# Changing a nanobody against UPF0102 protein A2912_02570

The target is UPF0102 protein A2912_02570 from Candidatus Buchananbacteria.

Target sequence: MDRLSLGKIGEKYARHYLWWRGYKILTANYRKRFGEVDLICKKGRTVVFVEVKTRRGLAAGWPEEAVTPEKLEKIMAAGLSYLAESRRRSDWRIDVLSILVNDQNQPIEIKHFKDVN

Starting nanobody, numbered sequentially along the chain: QVQLVESGGGLVQAGGSLRLSCAASERTLEDYAMGWFRQAPGKEREFVAAIGWIKFLTDYADSVKGRFTISRDNNKNTISLQMNSLKPEDTAVYYCAAQRPSGSPRDPEYYEHWGQGTQVTVSS

The predicted pose of the binder on its target:
Amino acid sequence: MDRLSLGKIGEKYARHYLWWRGYKILTANYRKRFGEVDLICKKGRTVVFVEVKTRRGLAAGWPEEAVTPEKLEKIMAAGLSYLAESRRRSDWRIDVLSILVNDQNQPIEIKHFKDVN
Amino acid sequence: QVQLVESGGGLVQAGGSLRLSCAASERTLEDYAMGWFRQAPGKEREFVAAIGWIKFLTDYADSVKGRFTISRDNNKNTISLQMNSLKPEDTAVYYCAAQRPSGSPRDPEYYEHWGQGTQVTVSS
Repeated sequence: MDRLSLGKIGEKYARHYLWWRGYKILTANYRKRFGEVDLICKKGRTVVFVEVKTRRGLAAGWPEEAVTPEKLEKIMAAGLSYLAESRRRSDWRIDVLSILVNDQNQPIEIKHFKDVN
Repeated sequence: QVQLVESGGGLVQAGGSLRLSCAASERTLEDYAMGWFRQAPGKEREFVAAIGWIKFLTDYADSVKGRFTISRDNNKNTISLQMNSLKPEDTAVYYCAAQRPSGSPRDPEYYEHWGQGTQVTVSS
């Protein structure tokens, strides 16, 4: 794991968690000049824009303000652009997936905050 | 190539317990989700339990919830199924299986590697 960035490790765990929970991954690292979405997935008929946050060390309270209103707007703008480009007319929401890893980059906790927008 | 070998099956009276074990030979199970399935004579293979390679992600068939516990030890490259409060309807050949995540953990068609099976017989 020394060769993977913390962001790549977090994305790997997020993909596995979301797959386990019945989400279908549509794309990753969808970027526009005005915003970015870490993972775009689908649960049933809803498209879900997922912000992935990964931290190393002991869990010491998850910052609920980690996704500011400004960040949510950027995620939404990028996610809606994805829907337009892919010609999808789906309901959507924004979720945050917080992943805590130990010093060996093994996942020790995953918190899934749904519909944060 | 992943090869899976089950052990721990046998004959037990109703209400008893067994612990099944599944060892992967010569390869790490990193990136694999693992499952236990069972097949009774004349019946289709059915889902029992699954565990992600993130080991706190577990799932159970309704018929075994609260009685069976799946676990994995990546250092020993093994998966276990602790079976308590066994019933005659639990009698089956139990199979360990592995998939790289591609479809439902409950669906045997997505599992690419299978063990030979171990017989569990629960007498009344």

All structures and binding outcomes here are computed, not measured.

## Mutant 1

The template, meaning the best design so far, is the starting nanobody. What do Ile54Asp and Leu57Met do to its CDR2 loop?

Prediction: The mutant ranks far lower, with no reliable binding pose. In the template, Ile54 packs against target Tyr13, His16 and Pro107, and Leu57 against Tyr17 and Trp20. Burying aspartate's charge there may be costly, but the two changes are not separated.

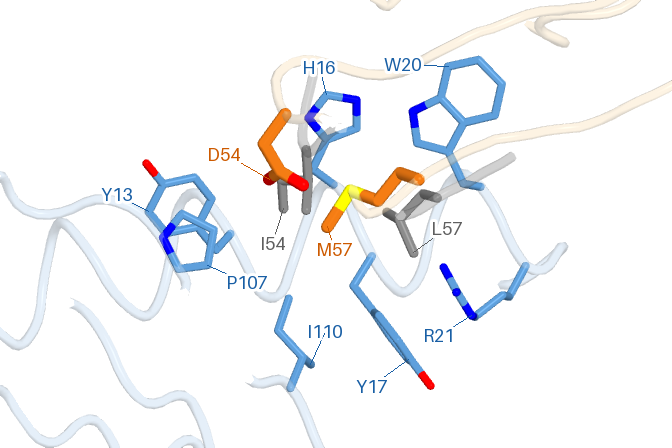
Ile54Asp and Leu57Met near target Tyr13, His16, Tyr17 and Trp20, with old side chains gray, new ones orange and target residues blue. Each close-up shows one of several predicted models, with close polar atoms joined by dashes; some don't hold up in repeat predictions, and the text doesn't count them.

## Mutant 2

What follows from Phe56Tyr in CDR2 and Pro101Leu in CDR3?

Prediction: Binding is far less likely, by the model, which cannot place the nanobody confidently. Phe56 normally lies along target residues 107–110, and Pro101 against target Trp19. Either change could disturb that fit.

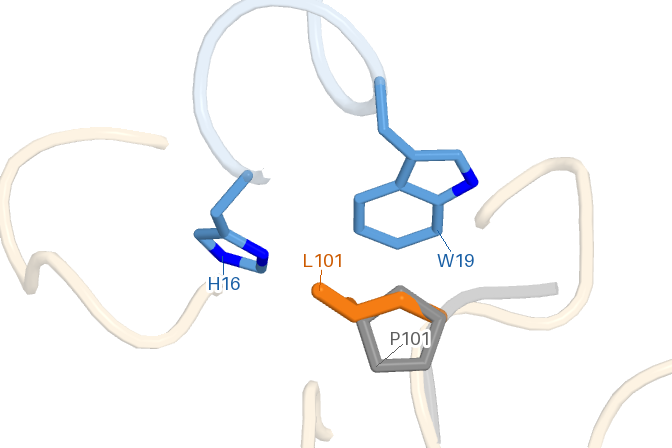
Pro101Leu by target His16 and Trp19, laid onto the template's pose.

## Mutant 3

How does Pro101Leu fare alone?

Prediction: It ranks far lower, again without a dependable pose, so this change suffices for the drop. In this template, proline's rigidity may help hold CDR3 against target Trp19.

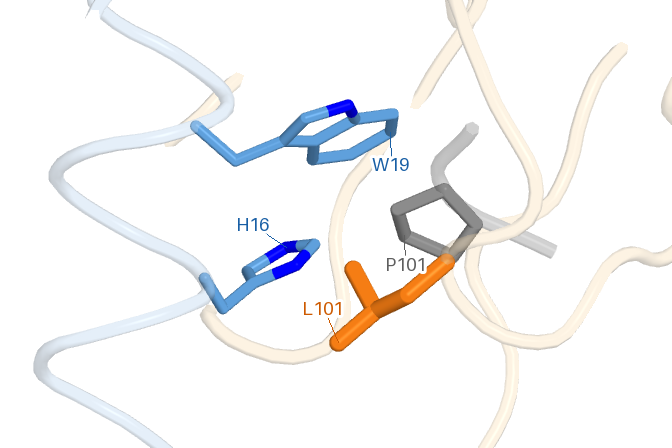
Pro101Leu near target His16 and Trp19.

## Mutant 4

What about Pro105Tyr, further along CDR3?

Prediction: Predicted binding is stronger, and this mutant becomes the template. Tyrosine keeps proline's partners, target Trp19 and Trp20, and its broad aromatic ring probably covers them better.

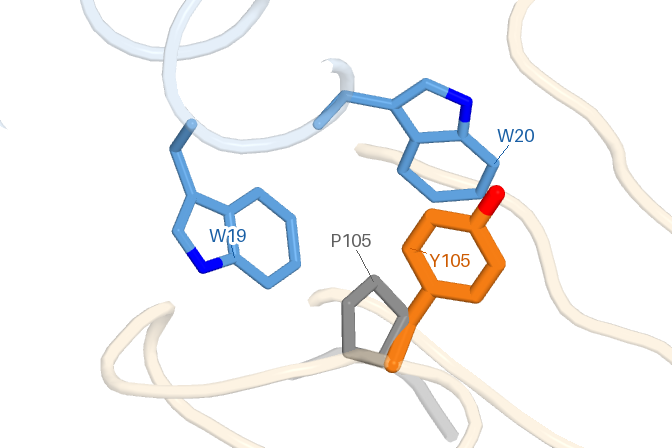
Pro105Tyr beside target Trp19 and Trp20.

## Mutant 5

With Tyr105 in place, what do Gln99Met and Pro101Leu do in CDR3?

Prediction: The mutant ranks higher and is the new template. Met99 packs against target Trp19 as glutamine did, but with a nonpolar side chain. Leu101 reaches beyond Trp19 to target Arg15 and His16, and binder Glu30 regains the starting design's salt bridge to target Lys12. Given mutant 3, leucine apparently needs Met99, Tyr105 or both.

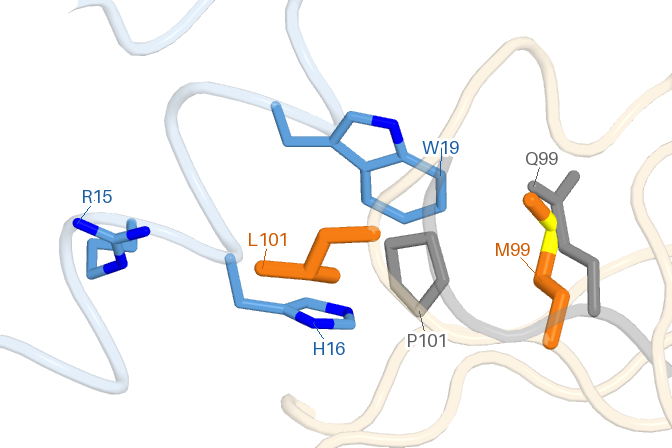
Gln99Met and Pro101Leu with target Arg15, His16 and Trp19.

## Mutant 6

What is the effect of Glu30Asp in CDR1 plus Lys55Leu in CDR2?

Prediction: The model finds binding less likely. Asp30 loses the salt bridge to target Lys12, plausibly because it is one carbon shorter. Neither lysine nor leucine at binder position 55 makes lasting contact.

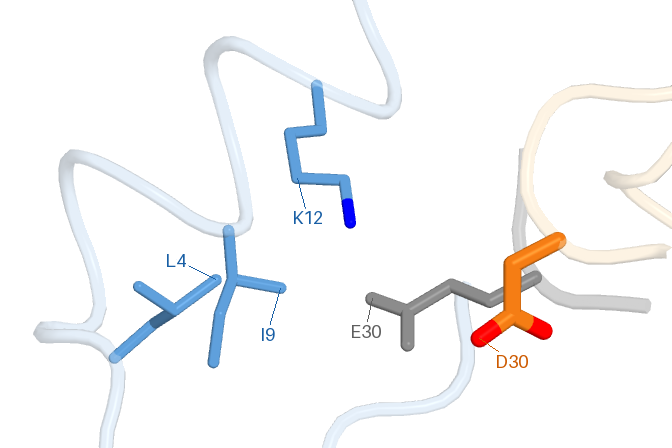
Glu30Asp near target Leu4, Ile9 and Lys12.

## Mutant 7

How does the template respond to Ala33Pro in CDR1 and Tyr105Gly in CDR3?

Prediction: Predicted binding is far weaker, and no convincing pose emerges. Ala33 ordinarily rests against target Trp19, and Tyr105 against Trp19 and Trp20. Glycine removes the ring and proline may strain the backbone, so either could be responsible.

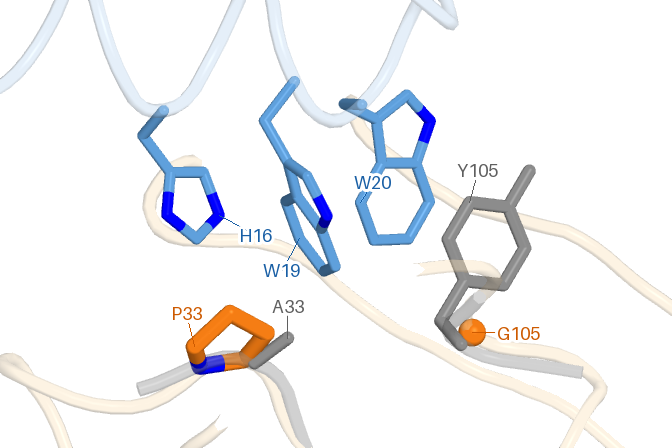
Ala33Pro and Tyr105Gly by target Trp19 and Trp20, laid onto the template's pose.

## Mutant 8

What does Lys55Leu do by itself?

Prediction: It ranks lower. Neither side chain holds onto the target, so contacts do not explain the result. Mutant 6's decline therefore cannot be assigned simply to its lost salt bridge.

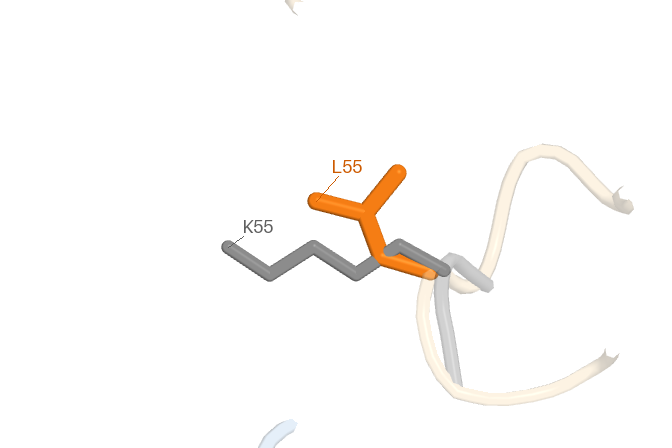
Lys55Leu, with no target residue close enough to draw.

## Mutant 9

What comes of Trp53His in CDR2 together with Tyr105Trp in CDR3?

Prediction: This mutant is far less likely to bind, by the model, and its placement is uncertain. The template's Trp53 packs against target Lys12, Tyr13 and His16, with a backbone hydrogen bond to His16. Histidine may cover too little, or Trp105 may crowd the target's tryptophans.

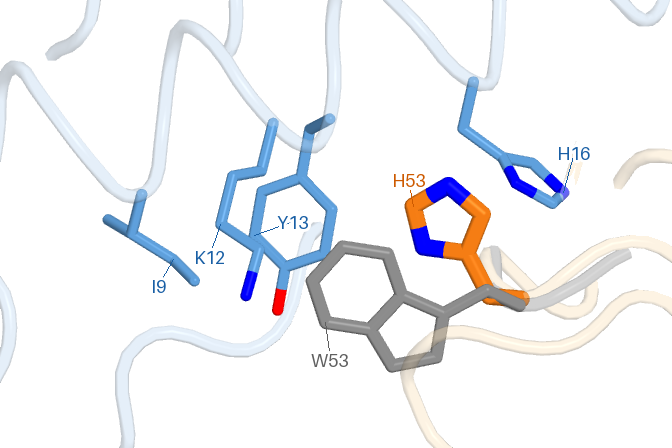
Trp53His near target Lys12, Tyr13 and His16, laid onto the template's pose.

## Mutant 10

What happens with Ile54Leu, which swaps isomers in CDR2?

Prediction: Predicted binding is much weaker. Leucine still meets target Tyr13, His16 and Pro107 but loses Ile110, while binder Phe56 loses target Glu109. Shape seems to matter here beyond hydrophobicity.

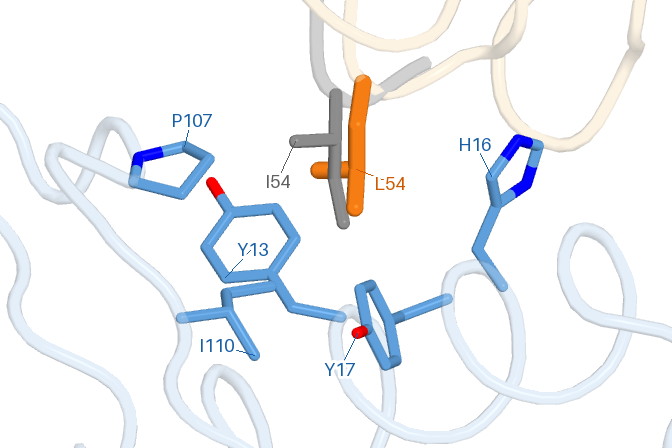
Ile54Leu among target Tyr13, His16, Pro107 and Ile110.

## Mutant 11

And Ile54Val with Thr58Leu, both in CDR2?

Prediction: The pair ranks far lower. Valine branches like isoleucine but is shorter, and it too misses target Ile110. Binder residue 58 only grazes target Trp20 before and after. The lost reach is a plausible cause, though it is not isolated.

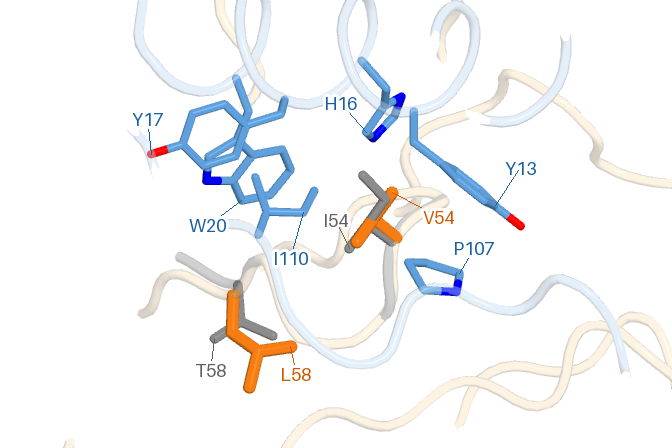
Ile54Val and Thr58Leu with target Tyr13, His16, Trp20 and Ile110.

## Mutant 12

How do Tyr32Phe in CDR1 and Gly52Asp in CDR2 compare with the template?

Prediction: Binding is less likely, by the model. Asp52 packs against and hydrogen-bonds to target His16 and Trp20, which glycine only brushed. Binder Glu30 and Leu57 also gain packing. However, Phe32 loses a faint contact with target His16, binder Trp53 loses its backbone bond to that residue, and binder Phe56 leaves target Glu109. The new bonds may not repay these losses and the burial of a charge.

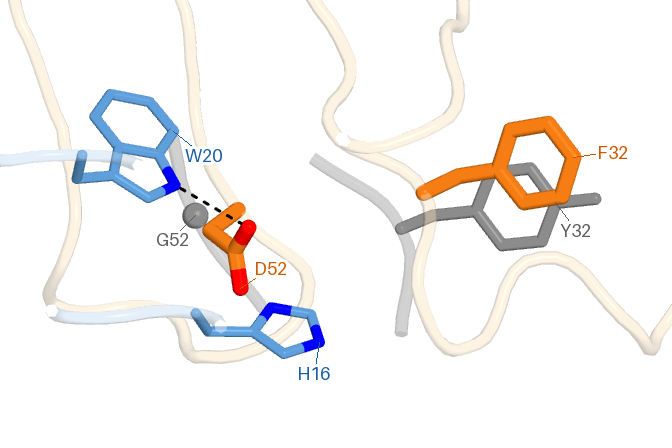
Tyr32Phe and Gly52Asp near target His16 and Trp20.

## Mutant 13

What results from Gly52Leu, Lys55Leu and Phe56Gly in CDR2?

Prediction: Predicted binding is stronger, making this the template. Leu52 packs against target His16, Trp19 and Trp20. Leu55 now engages target Tyr13, His16, Tyr17, Pro107 and Ile110, while Gly56 gives up phenylalanine's contacts. Binder Ile54 gains target Lys12, as binder Trp53 loses Lys12, Tyr13 and its backbone bond to His16.

The loop appears to rearrange, perhaps helped by glycine's flexibility. Since Lys55Leu alone ranks lower, the credit belongs to the combination.

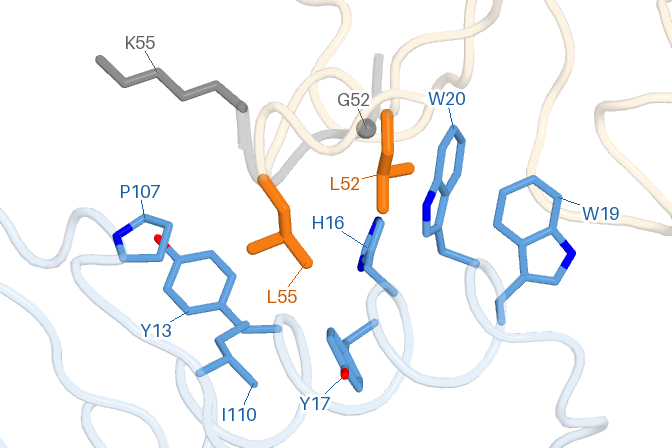
Gly52Leu and Lys55Leu against target Tyr13, His16, Tyr17, Trp19, Trp20, Pro107 and Ile110.

## Mutant 14

What does Leu55Asp do in this CDR2?

Prediction: The mutant ranks far lower and has no trustworthy pose. Leu55 occupies a largely nonpolar site around target Tyr13, Tyr17, Pro107 and Ile110, where a carboxylate would probably shed water with little compensation.

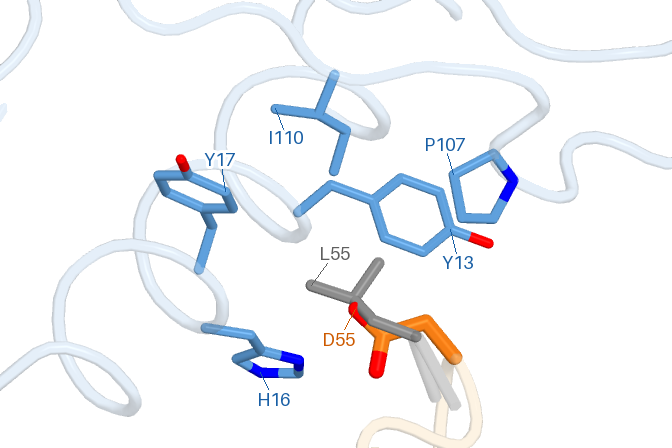
Leu55Asp among target Tyr13, His16, Tyr17, Pro107 and Ile110.

## Mutant 15

How does Ser102Phe in CDR3 fare?

Prediction: Predicted binding is essentially unchanged, and the template stays. Like serine, phenylalanine only skims target Trp19, so the ring seems to add no useful packing.

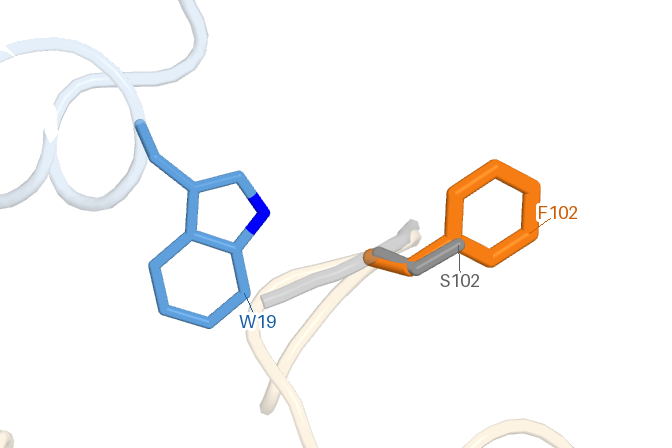
Ser102Phe near target Trp19.

## Mutant 16

What do Asp31Tyr, Thr58Ile and Ser102Tyr, one in each CDR, do together?

Prediction: They rank lower. Asp31 forms a salt bridge to target Lys12 and a hydrogen bond to His16, whereas tyrosine only brushes them. Binder residues 58 and 102 remain marginal, and binder Ala50 loses target Trp20. Losing the polar bonds is a likely cause, though not tested alone.

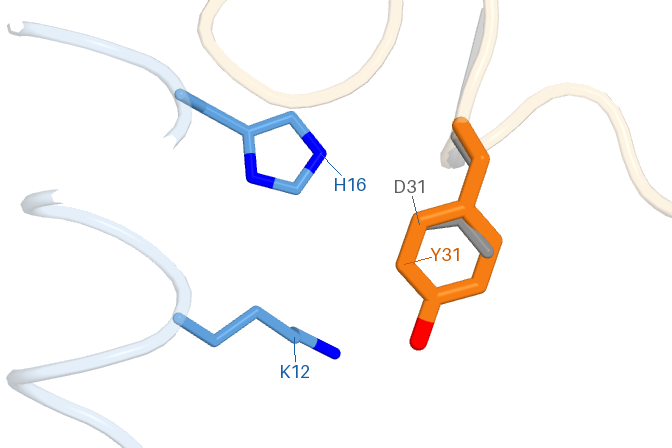
Asp31Tyr near target Lys12 and His16.

## The final design and the target's preferences

Mutant 13 is the best overall, ranking far higher than the start with a confidently predicted interface. It carries Gly52Leu, Lys55Leu, Phe56Gly, Gln99Met, Pro101Leu and Pro105Tyr.

Final sequence: QVQLVESGGGLVQAGGSLRLSCAASERTLEDYAMGWFRQAPGKEREFVAAILWILGLTDYADSVKGRFTISRDNNKNTISLQMNSLKPEDTAVYYCAAMRLSGSYRDPEYYEHWGQGTQVTVSS

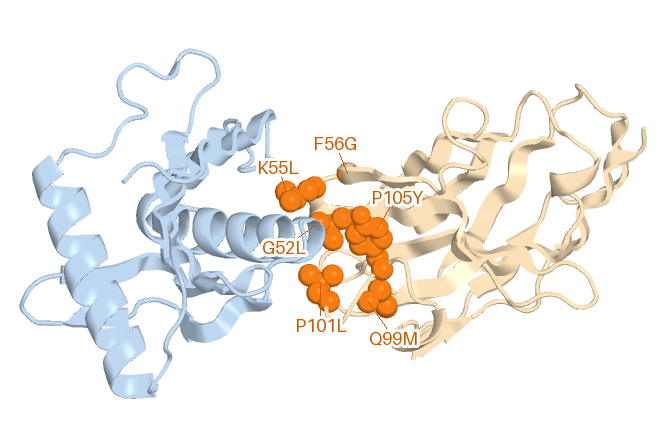
The final complex, with the target pale blue, the binder pale orange and changed side chains as orange spheres.

The predictions favor nonpolar coverage of the target's aromatic helix face. Binder Ala33, Leu52, Met99, Leu101 and Tyr105 surround target Trp19, which also hydrogen-bonds to the backbone of binder Gly103. Binder Ala50, Leu52, Leu57, Asp59 and Tyr105 cover target Trp20. Toward target Tyr13 and His16, the model prefers isoleucine at binder position 54 and leucine at 55, which also reaches target Pro107 and Ile110. Acidic Glu30 and Asp31 in the binder complement target Lys12.

The predictions argue against aspartate at binder position 55, and less cleanly at 52 and 54, and against even conservative replacement of Ile54. Extra bulk at 58 or 102 shows no benefit. Leu55 and Leu101 are favored only in combination, so avoid introducing them without their accompanying changes.